Student: The target is deoxyribose-phosphate aldolase from Staphylococcaceae, possibly just one domain of it.

Target sequence: MNFEKYIDHTLLKPESTRAQIDNIIEEAKNYHFKSICVNPTHVAYAHEKLADSDVLVCTVIGFPLGANTPEVKAFETTNAIDNGADEIDMVINIGALKDGRYDDVQKDIEAVVKAAQGKTVKVIIETTLLTGDEKVKACELSKAAQATFVKTSTGFAGGGATVADVKLMKETVG

Starting 66-residue minibinder: MRVAAQWTANLSSKDIEKVLKLLIEAEGKSDEEKLKVLKEIDELMESKPSSYNDEDAVQYTVYIAD

The two are predicted to dock like this:
Amino acid sequence: MNFEKYIDHTLLKPESTRAQIDNIIEEAKNYHFKSICVNPTHVAYAHEKLADSDVLVCTVIGFPLGANTPEVKAFETTNAIDNGADEIDMVINIGALKDGRYDDVQKDIEAVVKAAQGKTVKVIIETTLLTGDEKVKACELSKAAQATFVKTSTGFAGGGATVADVKLMKETVG
Amino acid sequence: MRVAAQWTANLSSKDIEKVLKLLIEAEGKSDEEKLKVLKEIDELMESKPSSYNDEDAVQYTVYIAD
């Protein structure tokens, strides 16, 4: 377990303004955070404002519900990269996972990974909605799809990371 | 493959500096000691709660590499 480029600074509220985006950009520059994460409509602006910095731009795909079709998630990914995104945070199809439709879950992630063209893809599994066995399965499917990270939470489902979940997820992915 | 841990919290500049200090001090330590650092970060984040409707709510993601 190694900490690496410690913090992604995130503002994903639907009412976020450019002034609020400017604030998180300045904080990320001042503290040398790894990245900021913003909604797709802000990616081109953030990319422009970070042109003189090594702070990366992350955006979200199928967010926060994970319920978009794989084709829509792939298009969102391509669009975000074209607008200057460096990293992609997608949400797993939670309903498909609970249905045991594992091939569908894996193909959904694969569609995003393929569209990402080698850029970082984090798969948000939304741990607060999952059982322990479902957390393990979500991580296994994300690894099989060659995602870069599994991420605990969207921030929109009433909970965040726990030490227990991080430990379980890390043990699962190796 | 790696894990990313997300919190939503209302951190001051002093809180951010404490998180960064904890992460830097954890470099080179055992996995057990790194989990203790993660527990301290979790406790700090939980002490500074925010909600979806909090005007100042921002999210912090900490990366855990291989």

What is the site like?

Tutor: Two target strands pair with two binder strands, flanked by helices and loops. All structures and effects here are computed, with no experimental confirmation.

Student: Can I order the binder edits V3Q and E55L without losing binding?

Tutor: Val3, on the binder's first strand, rests against target Met169 and Lys170; loop residue Glu55 grazes target Lys13. No, predicted binding drops sharply. The mutant cannot be placed reliably, so its contacts are unknown. Polar glutamine may suit that greasy patch poorly, but neither edit is isolated.

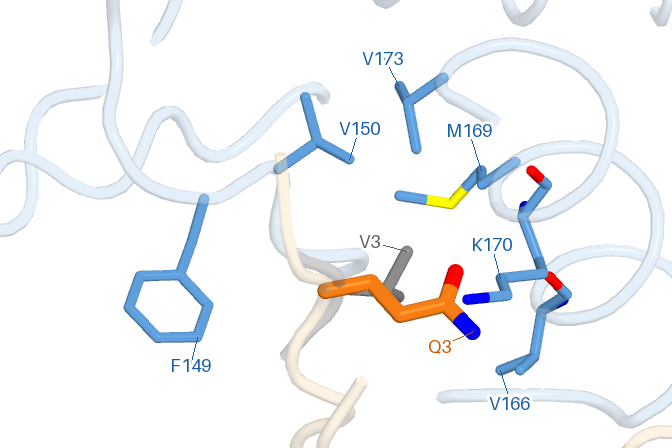
V3Q near target Met169 and Lys170, with the old side chain gray, the new one orange and target residues blue. The close-ups each come from a single predicted structure, whose polar contacts are dashed; the text follows the consensus of the predictions, so the two can differ.

Student: How do K39M and Q59V affect binding strength?

Tutor: Lys39, on the second helix, skims target Val163; Gln59, on the second strand, pairs with target Thr10 and hydrogen-bonds to target Thr154's backbone. Predicted strength is about unchanged, so the start stays. Met39 packs against Val163, while Val59 keeps the pairing but loses the Thr154 bond, perhaps an even trade.

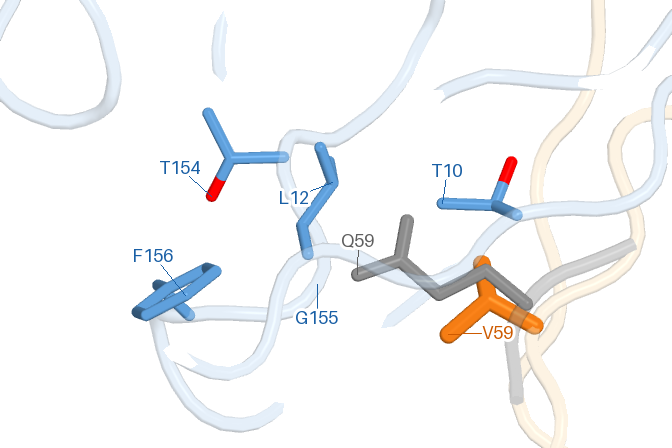
Q59V near target Thr10 and Thr154.

Student: What do D42E and I64F do to the strength of the complex?

Tutor: Asp42, on the second helix, hardly reaches target Ala161 and Val163; loop residue Ile64 contacts target Met1, Phe3 and Val166. They are predicted to strengthen it, giving the best design so far. Glu42 meets target Thr162 and hydrogen-bonds to Val163's backbone, while Phe64 lies against target Val166 and Lys170. Longer reach and a broader nonpolar face may both help.

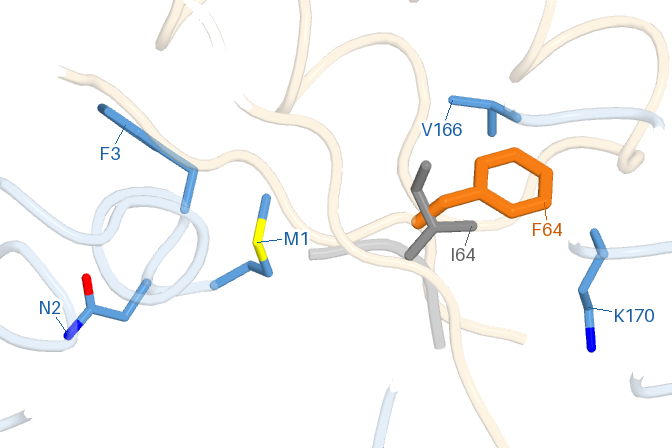
I64F among target Phe3, Val166 and Lys170.

Student: Would adding Y60N and Y63W compromise the binder's hold?

Tutor: On the second strand, Tyr60 touches target His9, and Tyr63 nestles among target Tyr6, Asp8, Lys34, Lys122 and Phe149. Yes, the modelled hold is far weaker. Asn60 hydrogen-bonds to His9 instead of packing, and Trp63 gains target Ile7 but leaves both lysines. Either position may favor tyrosine's shape.

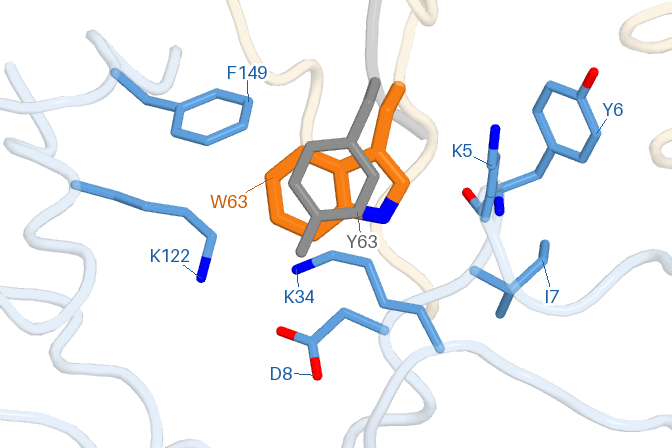
Y63W among target Tyr6, Lys34, Lys122 and Phe149.

Student: Can I order Q6E with L20I and keep binding?

Tutor: Gln6, on the first strand, contacts target Lys151 and Ser153; Leu20, on the first helix, contacts target Phe3, Ile7, Tyr31 and Phe33. Yes, binding is expected to hold steady, though the pair is not carried forward. Glu6 forms a salt bridge with Lys151, possibly offsetting Ile20's loss of Ile7 and Phe33.

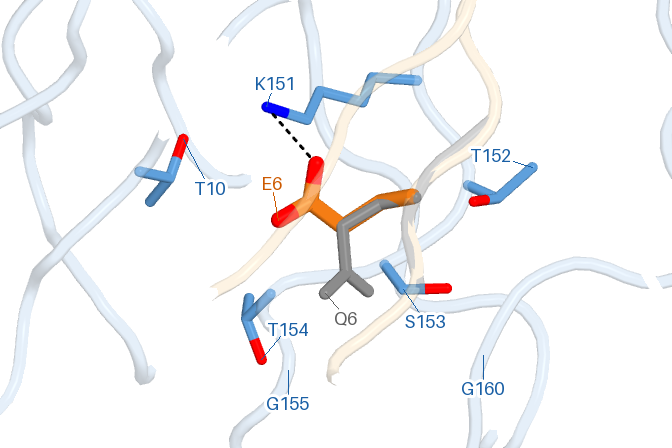
Q6E beside target Lys151 and Ser153.

Student: What is the impact of E27K and V62L?

Tutor: Loop residue Glu27 hydrogen-bonds to target Tyr6, which Val62 on the second strand only brushes. Computed binding is essentially unaffected, and neither is kept. Lys27 makes a salt bridge with target Glu4, and Leu62 reaches target Ile7; these may merely replace the lost bond.

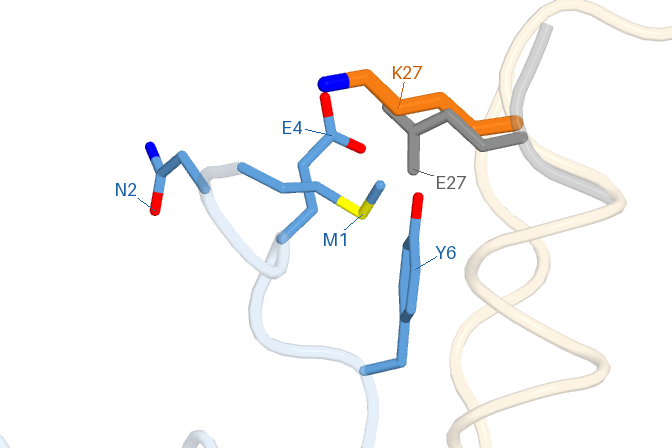
E27K near target Glu4 and Tyr6.

Student: What do L35Q and K39D do to the complex?

Tutor: On the second helix, Leu35 leans on target Val163 and Lys167, and Lys39 on Val163. They weaken it in the prediction. Both replacements scarcely reach those partners, suggesting that the hydrocarbon of leucine, or of lysine's long stem, provides useful packing.

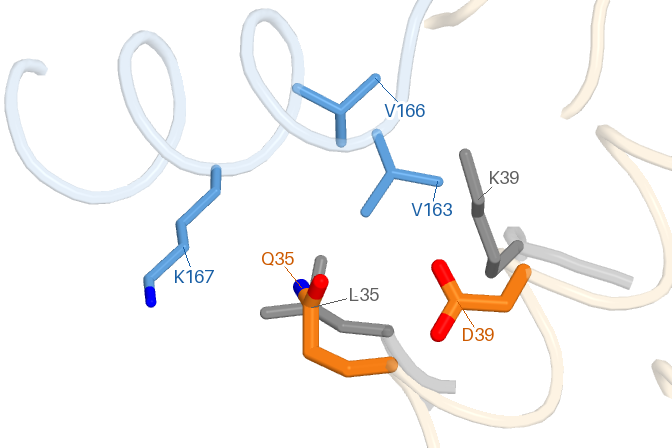
L35Q and K39D near target Val163 and Lys167.

Student: Would Q6N and L23M loosen the hold?

Tutor: Gln6 adjoins target Lys151 and Ser153; Leu23, on the first helix, touches target Tyr6. Unlikely; the predicted hold stays about the same, and neither is adopted. Asn6 keeps the backbone bonds and adds hydrogen bonds to Ser153, perhaps compensating as Met23 draws away from Tyr6.

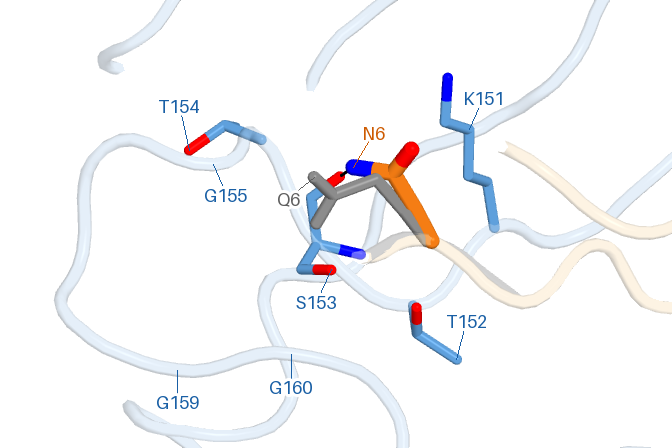
Q6N beside target Lys151, Thr152 and Ser153.

Student: Can I order A4R and I16W without worrying about binding?

Tutor: Ala4, on the first strand, pairs with target Val150 and Thr152; Ile16, on the first helix, contacts target Tyr31 and Phe33. No, binding is predicted to drop. Those contacts persist, but Arg4 lies against target Lys122, Phe149 and Lys151, and binder Leu20 loses Tyr31 and Phe33. Charge repulsion or crowding by tryptophan could be responsible.

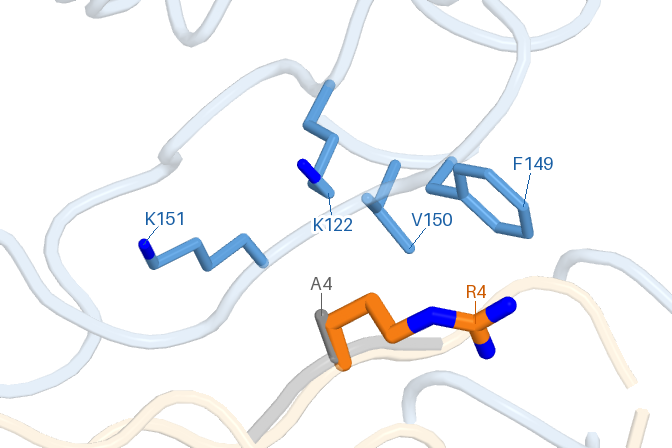
A4R among target Lys122, Phe149 and Lys151.

Student: How do L20P and Q59I change binding strength?

Tutor: Leu20 sits among target Phe3, Ile7, Tyr31 and Phe33; Gln59 bonds to the backbones of target Thr10 and Thr154. Predicted strength decreases. Pro20 retains only Ile7, and Ile59 loses both bonds. Proline may also distort the helix, since it cannot donate a backbone hydrogen bond.

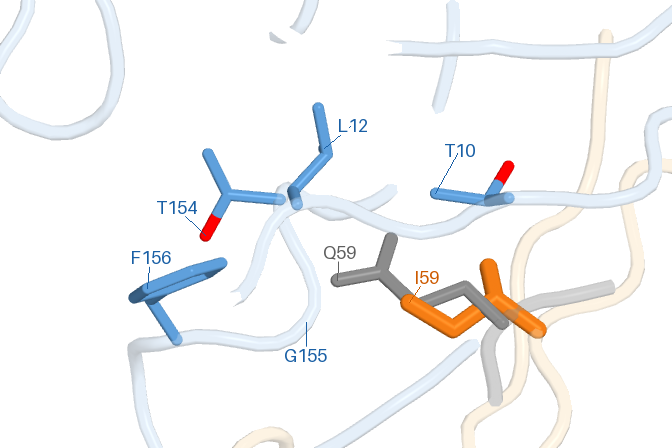
Q59I near target Thr10 and Thr154.

Student: What do W7F and Y60F do to the complex?

Tutor: Trp7, on the first strand, covers target Ala161 and hydrogen-bonds to its backbone; Tyr60 rests on target His9. The modelled complex weakens. Phe7 still packs but lacks tryptophan's donor nitrogen, and Phe60 slips off His9. An aromatic ring alone seems insufficient at one or both positions.

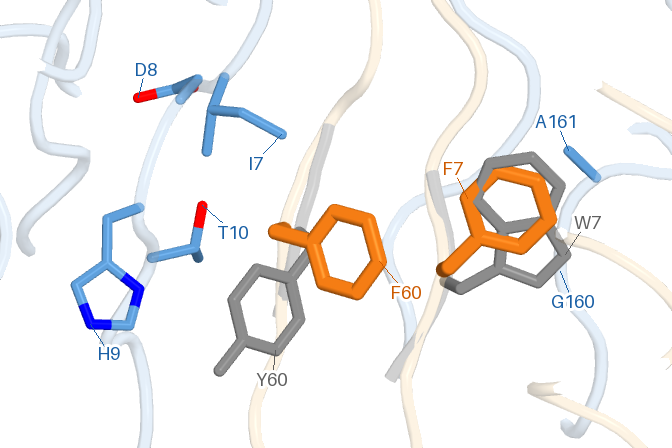
Y60F and W7F with target His9 and Ala161.

Student: Would R2T and L20I compromise the hold?

Tutor: Arg2, on the first strand, pairs with target Thr148 and Val150 and touches Phe149; Leu20 occupies the hydrophobic patch around target Tyr31. Unlikely; the hold is predicted to tighten, making this the best design so far. Thr2 keeps Phe149 and Val150, and Ile20 only Tyr31, so contacts don't explain the gain. Threonine's preference for strands might contribute.

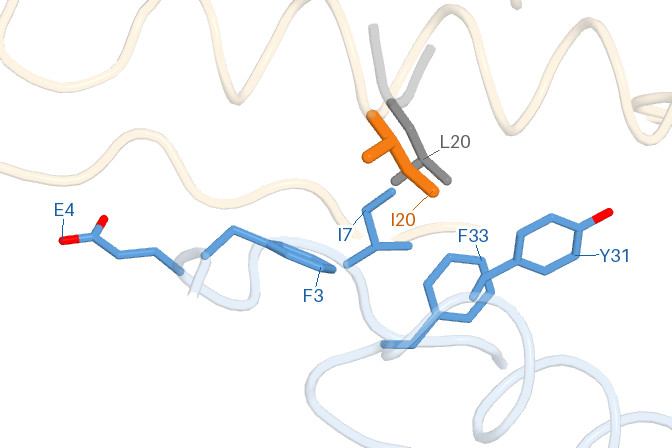
L20I near target Ile7, Tyr31 and Phe33.

Student: Can I add E27L and Y63F without losing binding?

Tutor: Glu27 hydrogen-bonds to target Tyr6, and Tyr63 to target Asp8 and Lys122. No, computed binding falls. Leu27 moves onto target Phe3 and Phe63 preserves the ring's packing, but those hydrogen bonds vanish, which plausibly accounts for the drop.

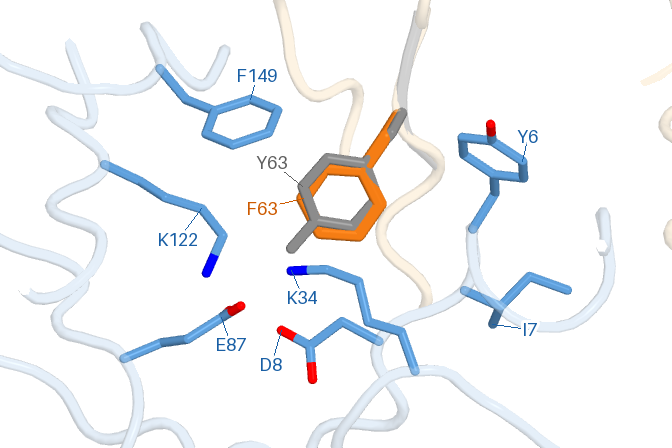
Y63F beside target Asp8 and Lys122.

Student: What impact do L38M and A65P have?

Tutor: Leu38, on the second helix, contacts target Val163 and Val166; Ala65, in the tail, has no stable partner. Predicted binding strength increases, and both join the best design so far. Met38 only grazes Val163, but Pro65 settles against target Tyr6, which also bonds to binder Asp66's backbone. Proline may steady the tail, though its contribution is not isolated.

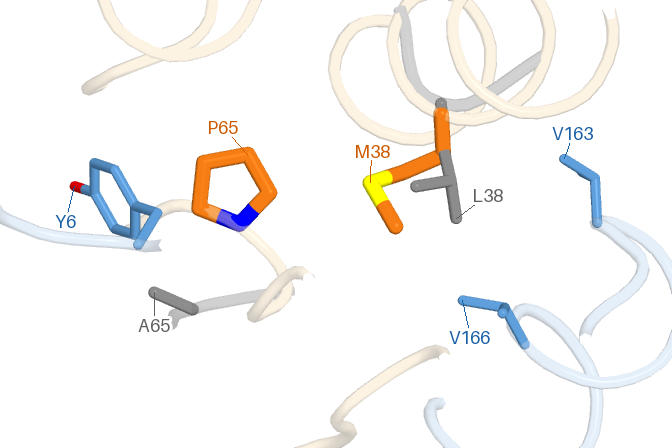
L38M and A65P with target Tyr6, Val163 and Val166.

Student: What do P65K and D66N do to the complex?

Tutor: Pro65 and Asp66's backbone both engage target Tyr6. The predicted complex is much weaker. Lys65 still touches Tyr6, but Asn66 loses the bond and just brushes target Lys170 and Gly174. A floppier tail or the lost negative charge may be the cause.

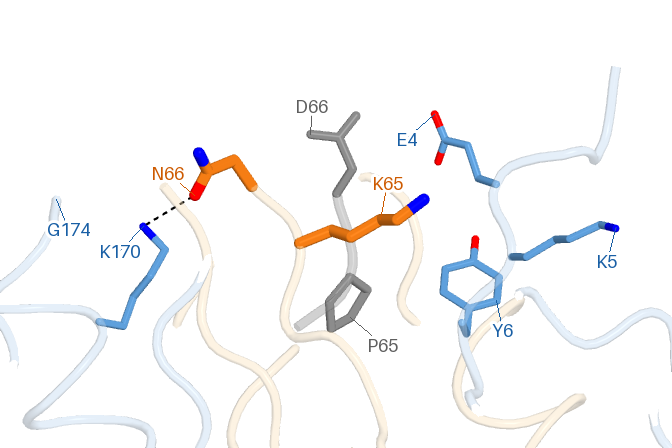
P65K and D66N near target Tyr6 and Lys170.

Student: Would W7I and D66I loosen the hold?

Tutor: Trp7 packs and bonds at target Ala161, and Asp66's backbone bonds to target Tyr6. Yes, the predicted hold loosens greatly. Binder Ile7 has no lasting contact, and Ile66 trades Tyr6 for packing against target Lys170. Losing either anchor could explain it.

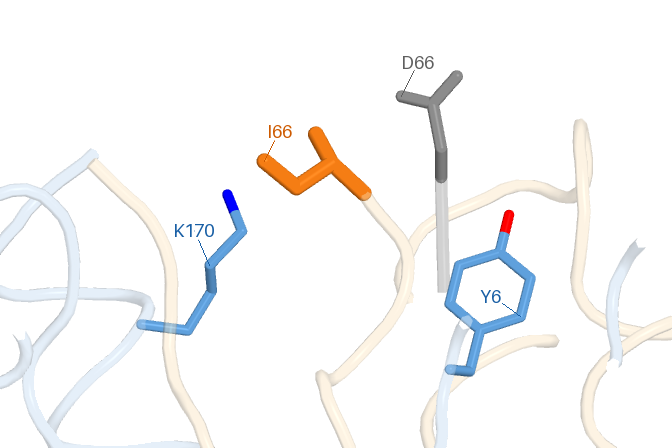
D66I near target Tyr6 and Lys170.

Student: Which design ranks best overall?

Tutor: The one carrying R2T, L20I, L38M, D42E, I64F and A65P, predicted to bind far better than the start.

Its sequence: MTVAAQWTANLSSKDIEKVIKLLIEAEGKSDEEKLKVMKEIEELMESKPSSYNDEDAVQYTVYFPD

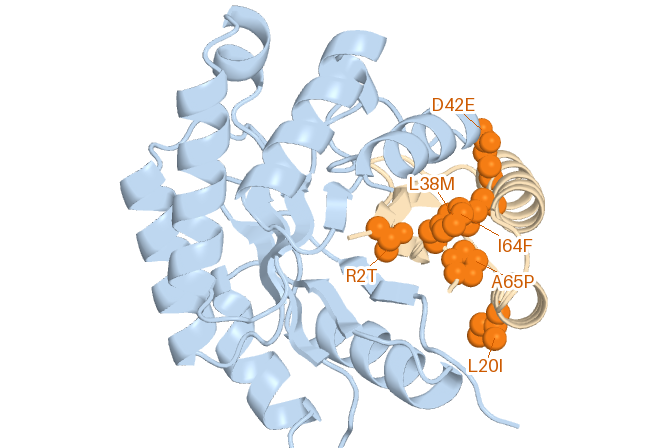
The whole final complex, with the target pale blue, the binder pale orange and side chains differing from the start as orange spheres.

Student: So what does this target want from a binder?

Tutor: The predictions favor two paired strands, with binder Thr2 and Ala4 along target Val150 and Thr152, and binder Gln59, Thr61 and Tyr63 along target Thr10, Asp8 and Tyr6. On those binder strands, they favor nonpolar Val3, small Ala4, and rings bearing a polar group at Trp7, Tyr60 and Tyr63. Position 6 appears to accept several polar side chains.

Around the strands, they favor aliphatic binder residues 16 and 20 against target Tyr31, hydrocarbon at 35 and 39, a Glu42 long enough to reach target Val163's backbone, and a tail of Phe64, Pro65 and Asp66.

Because the edits come in pairs, each preference is an inference. The predictions argue against proline within the first helix, positive charge beside target Lys122 and Lys151, and stripping the hydrogen-bond donors from binder Trp7 and Tyr63.